Biochemist: The target is a protein-disulfide reductase from Ecdysozoa.

Target sequence: DKVVGLYFSAHWCPPCRQFTPVLRDFYGELEDSGEFEVVFVSFDRSEADLKKYMDEAHGDWYYVPFGSPKIQELATKYGVSGIPALIIIKGDGKEITKNGRADVQGKPPKAALSAWKAA

Starting binder: GKKYVARLVYDGRANMMFADASEYAHLSEAERIRRLKAAIERLFRLFLRERGLSGDFTVEVFVEN

The two are predicted to dock like this:
């Protein structure tokens, strides 16, 4: 039943910096349930920027290490061509929706999670 | 709602961003584009300054239906 948000983002990206606190607050509402996890997939160009971005704005969630080939692999697998992008997947990697950002901005957290689980 | 896409070119790389124009919803489309472009330029310039980085960049904003 675990739902994962793959969050493609970068500190240099002004729209990302505007969205990240919204996602952080959304995640905080669901964190105790154990049903929703976020994995930050960074398009930052240095490890220092990746870490500073997480320290300044992110929730207490996972990230793909800087320099990992998984960053490009995930971006390619889920068709990510621009950021911020929030791709909602099941625990086995099956894509639920590419519209996670809109869902986060437009729905109460529990309603969004319920819709993702029902997909 | 229309989708606004911004293309940032810096250090020889093009990066696509998906911008949110909701705070400018009361303005014309042309004005929303100008405001989004200016805001992205200002914030990216501050990002570069804070890190001691330099170099020219460009930002173009498009509307997708």
């Amino acid at each position: 039943d675990k739902v994962v948000g793959l969050y493609f983002s970068a500190h240099w990206c002004p729209p990302c910096r505007q969205f990240t606190p919204v996602l952080r607050d959304f995640y905080g509402e669901l964190e105790d349930s154990g049903e929703f996890e976020v994995v930050f997939v960074s398009f930052d160009r240095s490890e220092a920027d990746l870490k500073k971005y997480m320290d300044e704005a992110h929730g207490d969630w996972y990230y793909v290490p800087f320099g990992s080939p998984k960053i490009q692999e995930l971006a390619t697998k889920y068709g990510v061509s621009g950021i911020p992008a929030l791709i909602i997947i099941k625990g086995d990697g099956k894509e639920i929706t590419k519209n996670g950002r809109a869902d986060v901005q437009g729905k109460p957290p529990k309603a969004a999670l319920s819709a993702w689980k029902a997909a | 709602g229309k989708k606004y896409v911004a293309r940032l070119v810096y250090d020889g790389r093009a990066n696509m961003m998906f911008a949110d124009a909701s705070e400018y919803a009361h303005l014309s489309e042309a004005e929303r584009i100008r405001r989004l472009k200016a805001a992205i330029e200002r914030l990216f310039r501050l990002f570069l300054r804070e890190r001691g980085l330099s170099g020219d960049f460009t930002v173009e904003v498009f509307v997708e239906n």

Structural biologist: All structures and binding outcomes here are computed predictions, not laboratory measurements.

Biochemist: Binder L43, on the helix, rests against target P14. What does L43E do?

Structural biologist: It scores above the start and becomes the parent, the design that further edits build on. Glutamate keeps the P14 contact and adds a salt bridge to target R17, which probably explains the gain.

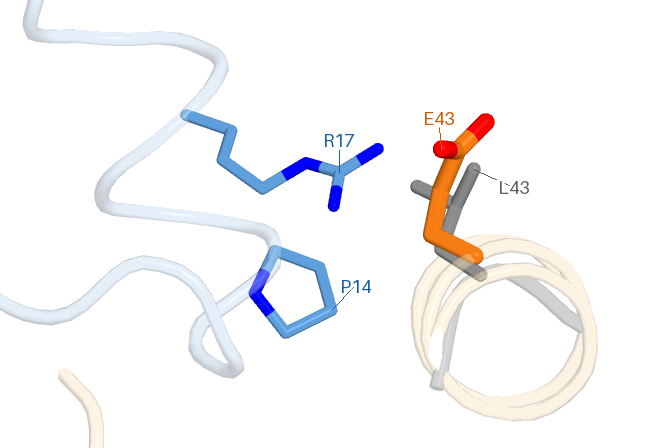
L43E beside target P14 and R17, with the old side chain gray, the new one orange and target residues blue. These views use one predicted model apiece and draw its polar contacts as dashes; a bond that most other predictions lack is treated as absent in the text.

Biochemist: N15, on the binder's second strand, lies against target W12. How about N15W?

Structural biologist: It is predicted to be neutral, so the parent stays. Tryptophan also touches W12, and binder D11 gains a salt bridge to target R45, but the larger ring apparently offers no net advantage.

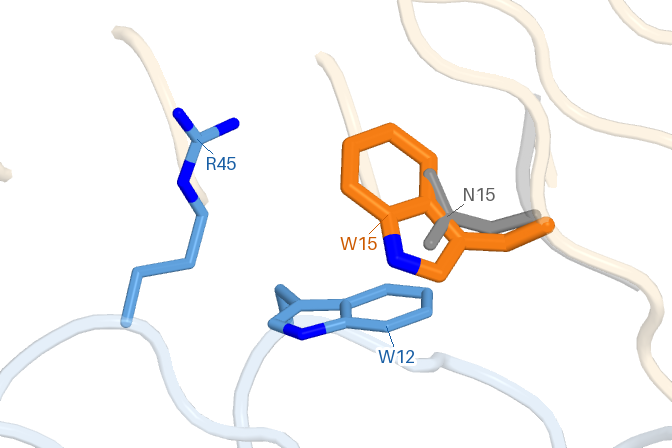
N15W with target W12 and R45.

Biochemist: On that strand, binder R13 sits near target R45. What happens with R13E?

Structural biologist: This mutant is predicted to bind more tightly and is the new parent. E13 forms a salt bridge with R45, so repulsion between two positive charges likely gives way to attraction.

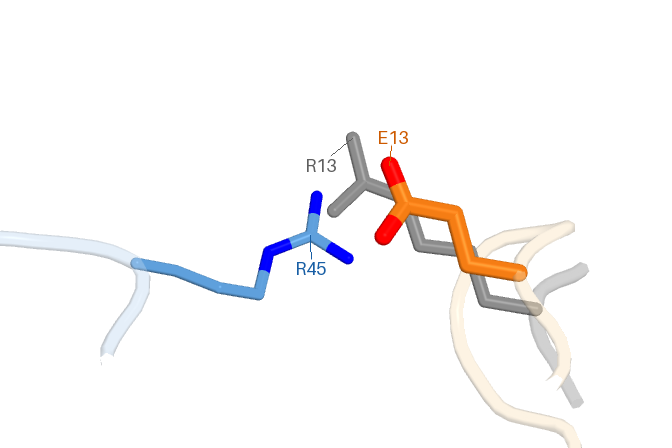
R13E with target R45.

Biochemist: Binder M16, also on the second strand, shares a backbone hydrogen bond with target I83. And M16Y?

Structural biologist: It scores far below the parent. The backbone bond survives, but binder F18 stops packing against I83. The rigid ring may disturb how this strand sits along the target loop.

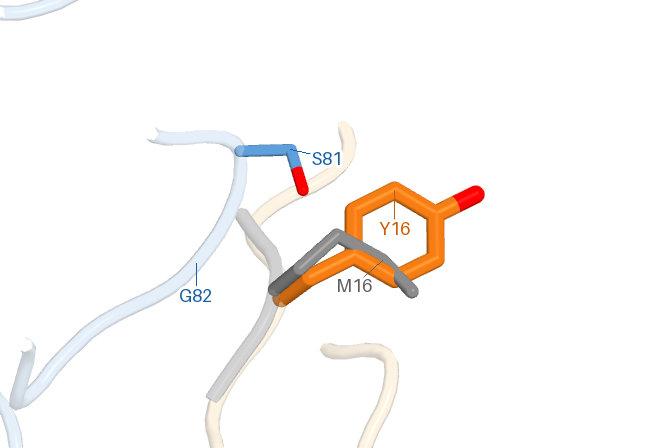
M16Y with target S81 and G82.

Biochemist: Its neighbour M17 nestles against target W12, C13 and P15. How does M17Y fare?

Structural biologist: It is predicted to be severely damaging, and no reliable bound arrangement emerges. Flexible methionine presumably fits a space that cannot take a broad ring with a polar tip.

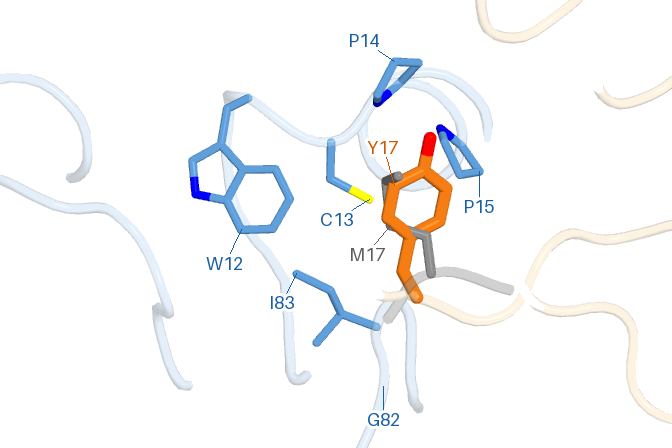
M17Y among target W12, C13, P14, P15, G82 and I83.

Biochemist: R51, on the binder's helix, hydrogen-bonds to target H11, and both touches and forms a salt bridge with target D49. What about R51E?

Structural biologist: Predicted binding is weaker, so arginine stays. Glutamate pairs with target K52, and binder N15 gains a hydrogen bond to target R45. Losing the H11 bond and placing a negative charge beside D49 seem to outweigh both.

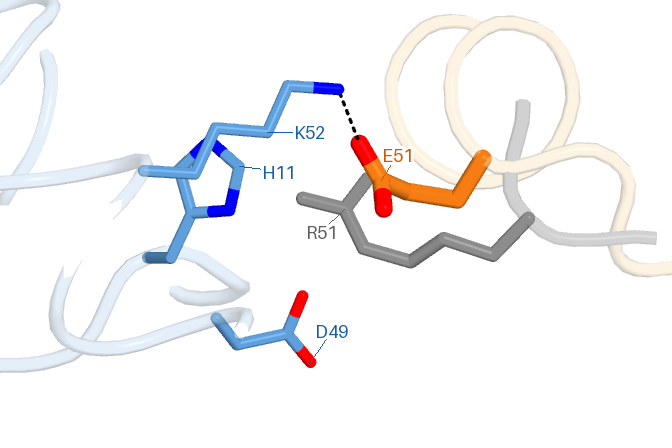
R51E with target H11, D49 and K52.

Biochemist: Binder I40 leans from the helix onto target P14. What does I40H give?

Structural biologist: A mutant that scores far below the parent and cannot be placed on the target with confidence. A flat, polar imidazole is probably a poor substitute for an aliphatic side chain against proline.

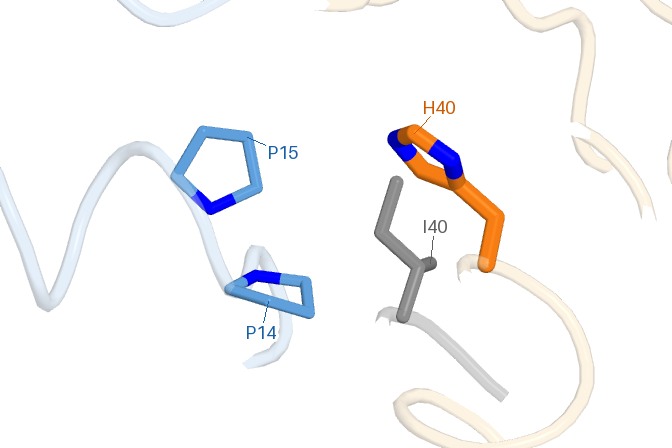
I40H with target P14 and P15.

Biochemist: D11, in a binder loop, has no consistent target contact. What about D11E?

Structural biologist: It is predicted to be strongly deleterious, leaving the binding mode uncertain. The contacts don't explain this. Perhaps the shorter aspartate supports the shape of the binder's own loop.

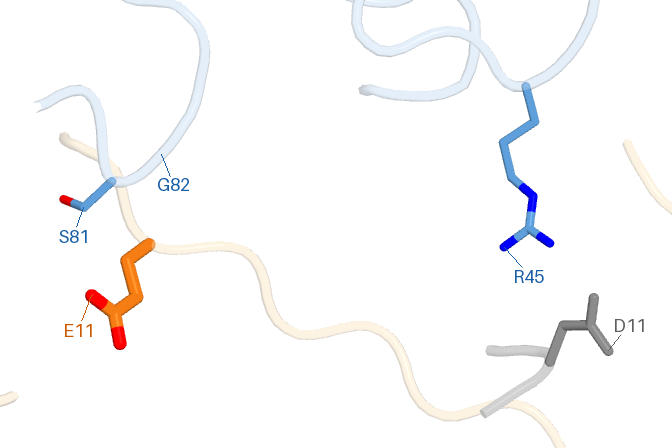
D11E laid onto the parent's pose, with target R45, S81 and G82.

Biochemist: Back to binder M16 and its backbone bond to target I83. How does M16R do?

Structural biologist: It is predicted to be beneficial and is carried forward. Arginine keeps the backbone bond, hydrogen-bonds to target S81 and lies against target G82. Unlike tyrosine, a flexible chain with a polar end can apparently follow this loop without disturbing its neighbours.

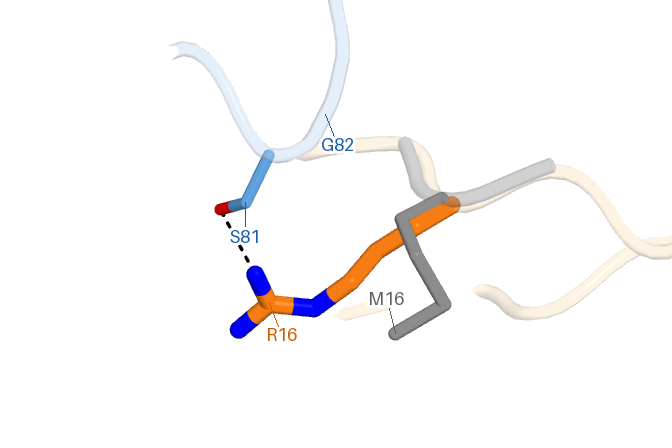
M16R with target S81 and G82.

Biochemist: Binder H26 is a loop residue with no regular partner on the target. And H26D?

Structural biologist: It scores level with the parent and is not kept. Aspartate finds no partner either. Binder R16 loses its contacts with target S81 and G82 at no evident cost, which cautions against crediting arginine's benefit wholly to them.

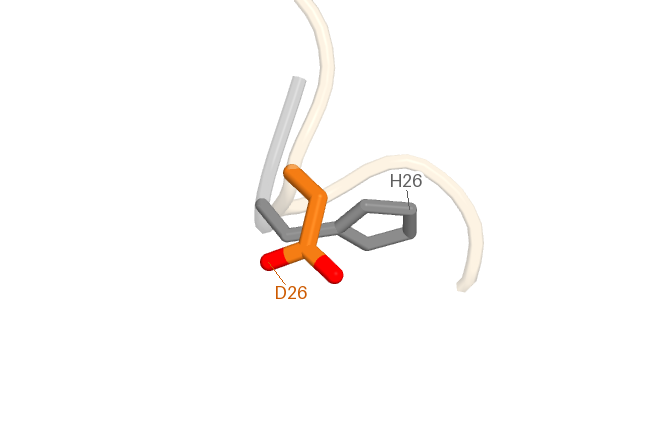
H26D, with no target residue close enough to be drawn.

Biochemist: A39, on the binder's helix, makes no lasting contact with the target. What does A39M do?

Structural biologist: The edit is predicted to be advantageous, and this mutant becomes the parent. Methionine reaches target P14 and Q18, while binder I40 picks up target P15 and binder F47 picks up target D49. The longer chain probably extends the packed surface and settles the helix.

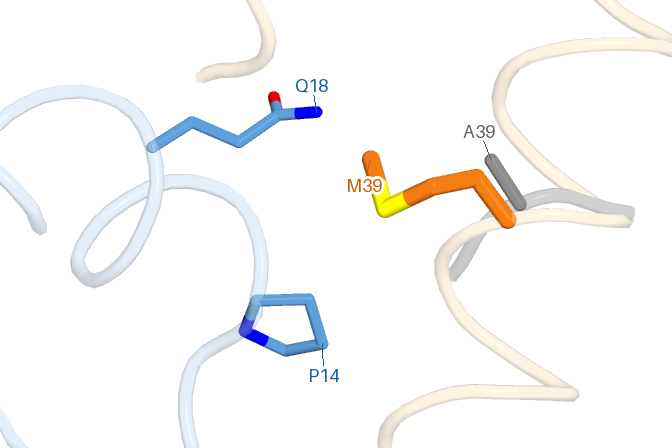
A39M with target P14 and Q18.

Biochemist: Binder A19, on the second strand, only grazes target P15 and R101. How about A19M?

Structural biologist: Predicted binding is about the same, so alanine stays. Methionine packs against P15, but binder M39 loses target Q18 and binder I40 loses P15. One contact seems to be traded for others.

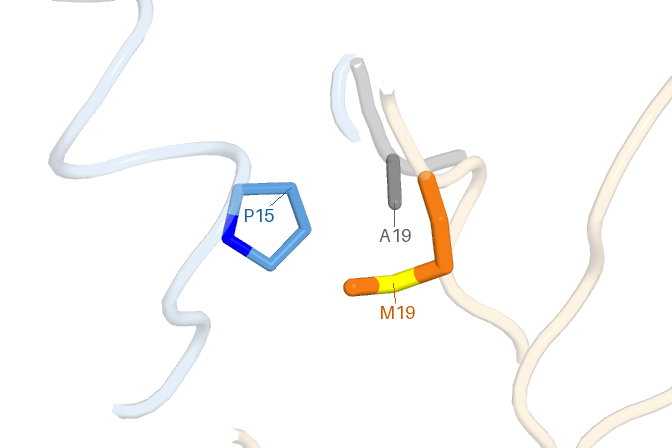
A19M with target P15.

Biochemist: L8, on the binder's first strand, touches target W12. What happens with L8V?

Structural biologist: The mutant is predicted to bind much more weakly. Valine loses W12, though binder M17 gains target P14. Being hydrophobic is apparently insufficient here without leucine's reach.

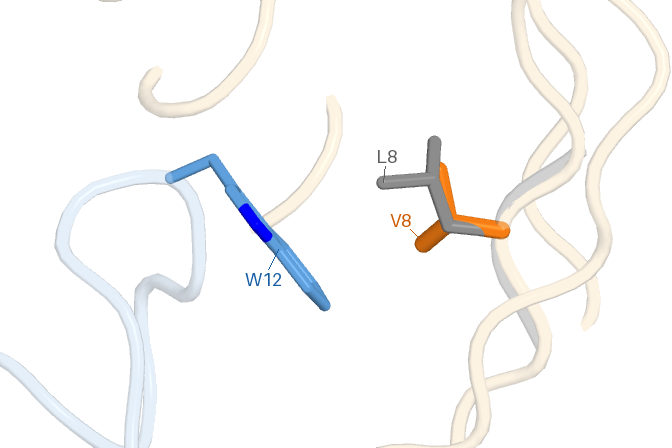
L8V with target W12.

Biochemist: Binder N15 also lies against target W12. What about N15D?

Structural biologist: It scores far below the parent, with no dependable model of the complex. Since much larger tryptophan is tolerated and aspartate is about asparagine's size, the likely problem is the negative charge or the loss of a hydrogen-bond donor.

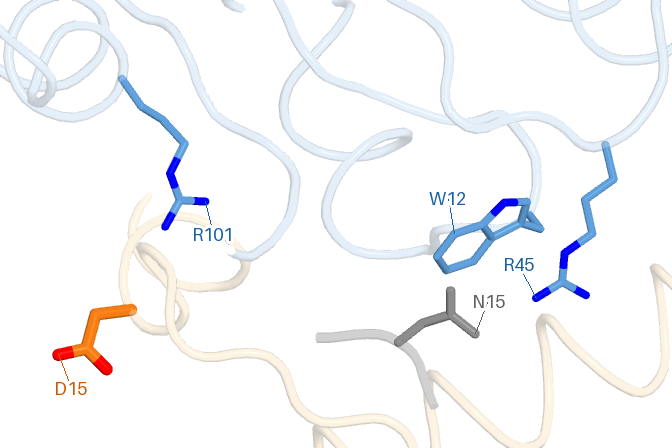
N15D laid onto the parent's pose, with target W12, R45 and R101.

Biochemist: In the current parent, binder E43 touches target P14, without a steady bridge to target R17. And E43S?

Structural biologist: That is predicted to be deleterious. Serine still touches P14, but binder F47 and R51 stop packing against target D49. Glutamate's advantage over both serine and leucine suggests that a negative charge near R17 still helps.

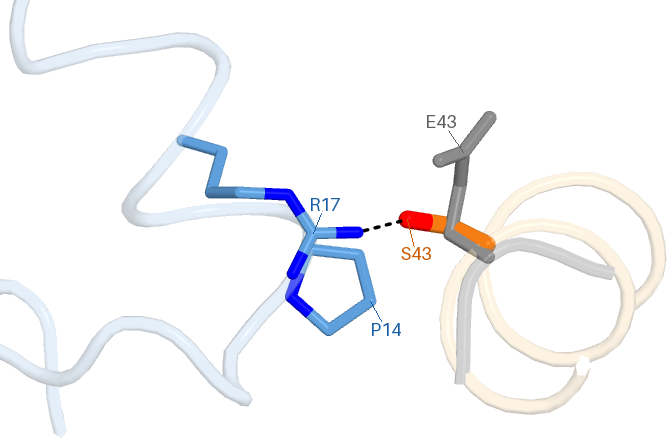
E43S with target P14 and R17.

Biochemist: Binder M39 spans target P14 and Q18. How does M39I compare?

Structural biologist: It scores below the parent. Isoleucine holds neither contact, and binder F47 and R51 lose their packing against target D49. Like alanine, it is probably too short to cross the gap.

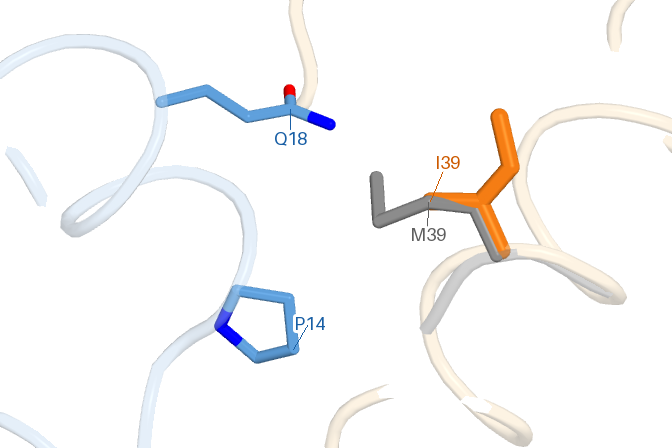
M39I with target P14 and Q18.

Biochemist: Binder I40 now rests on target P14 and P15. What does I40A do?

Structural biologist: It is predicted to be highly damaging. Alanine only brushes P14, and binder F47 loses target D49. Binder M17 gains P14, but that likely cannot make up for the space left against the prolines.

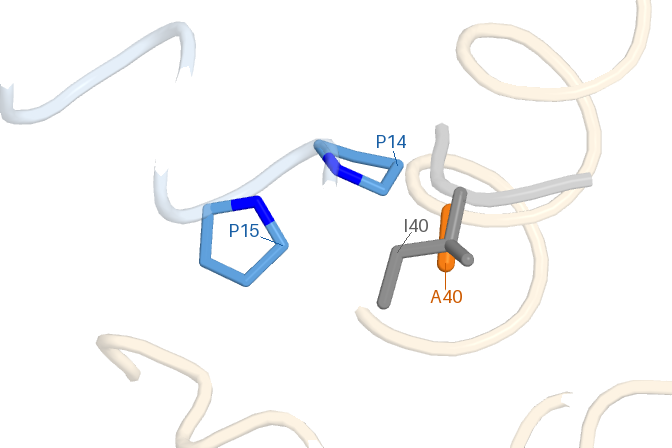
I40A with target P14 and P15.

Biochemist: F47, on the binder's helix, contacts target H11, W12 and D49. What about F47E?

Structural biologist: Predicted binding is far weaker. Glutamate still touches H11 and W12, hydrogen-bonds to H11 and forms a salt bridge with target R17. Binder E50 pairs with target K52 but nears the like-charged target E56, while binder R51 moves away from K52 and loses its H11 bond and D49 packing. The new polar contacts apparently cannot replace an aromatic ring against H11 and W12.

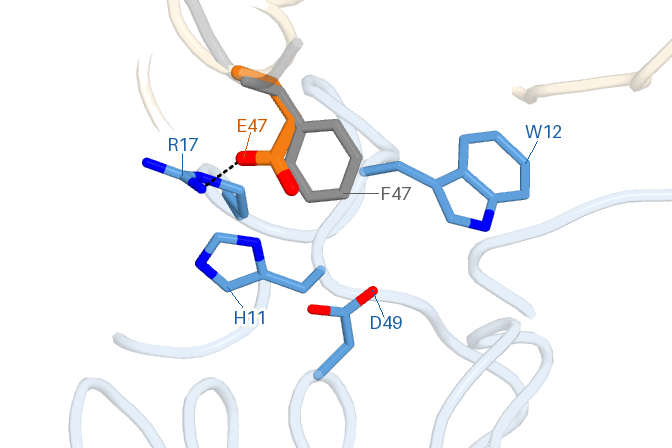
F47E with target H11, W12, R17 and D49.

Biochemist: Returning to binder I40, against target P14 and P15, how does I40F fare?

Structural biologist: It scores far below the parent. Phenylalanine touches both prolines and binder F18 gains target S81, but binder M39 loses target Q18 and binder F47 loses target D49. The ring may displace the helix. Together with histidine and alanine, it suggests a site that needs isoleucine's size and shape as well as its hydrophobicity.

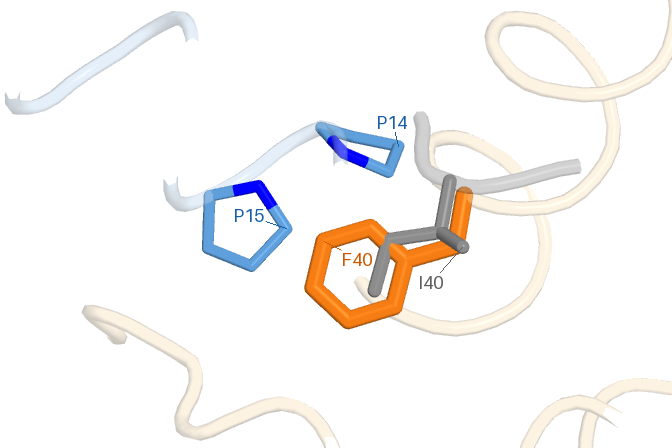
I40F with target P14 and P15.

Biochemist: Which design is best overall?

Structural biologist: The one carrying R13E+M16R+A39M+L43E, which scores far above the start and has a confidently predicted interface.

Final sequence: GKKYVARLVYDGEANRMFADASEYAHLSEAERIRRLKAMIEREFRLFLRERGLSGDFTVEVFVEN

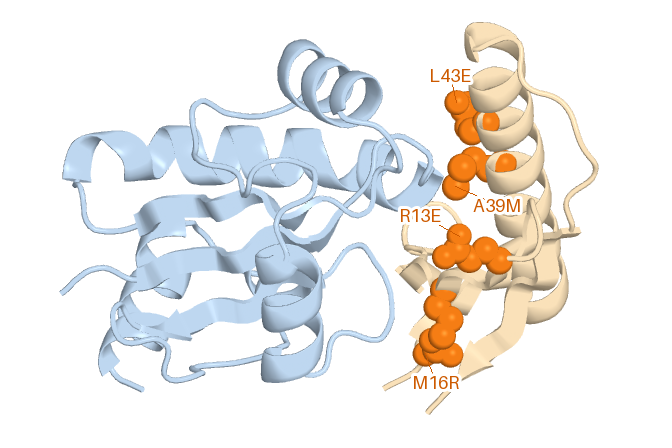
The whole final complex, with the target pale blue, the binder pale orange and side chains that differ from the start as orange spheres.

Biochemist: So what does this target want from a binder?

Structural biologist: The predictions favor closely fitted, mostly nonpolar packing around the target's stretch from H11 to P15. Binder L8, M17, F44 and F47 surround target W12, while binder M39 and I40 cover the prolines. That calls for leucine's reach at 8, flexible methionine at 17 and 39, isoleucine at 40 and an aromatic ring at 47. Binder residues 16 and 18 anchor the strand through backbone hydrogen bonds to target I83, with arginine preferred at 16.

Around this core, they favor complementary charges: binder E13 by target R45, binder E43 near target R17 and binder R51 by target D49. They disfavor tyrosine at binder positions 16 and 17, rings at 40, shorter side chains at 8, 39, 40 and 43, acids at 15, 47 and 51, and even the small change to glutamate at 11.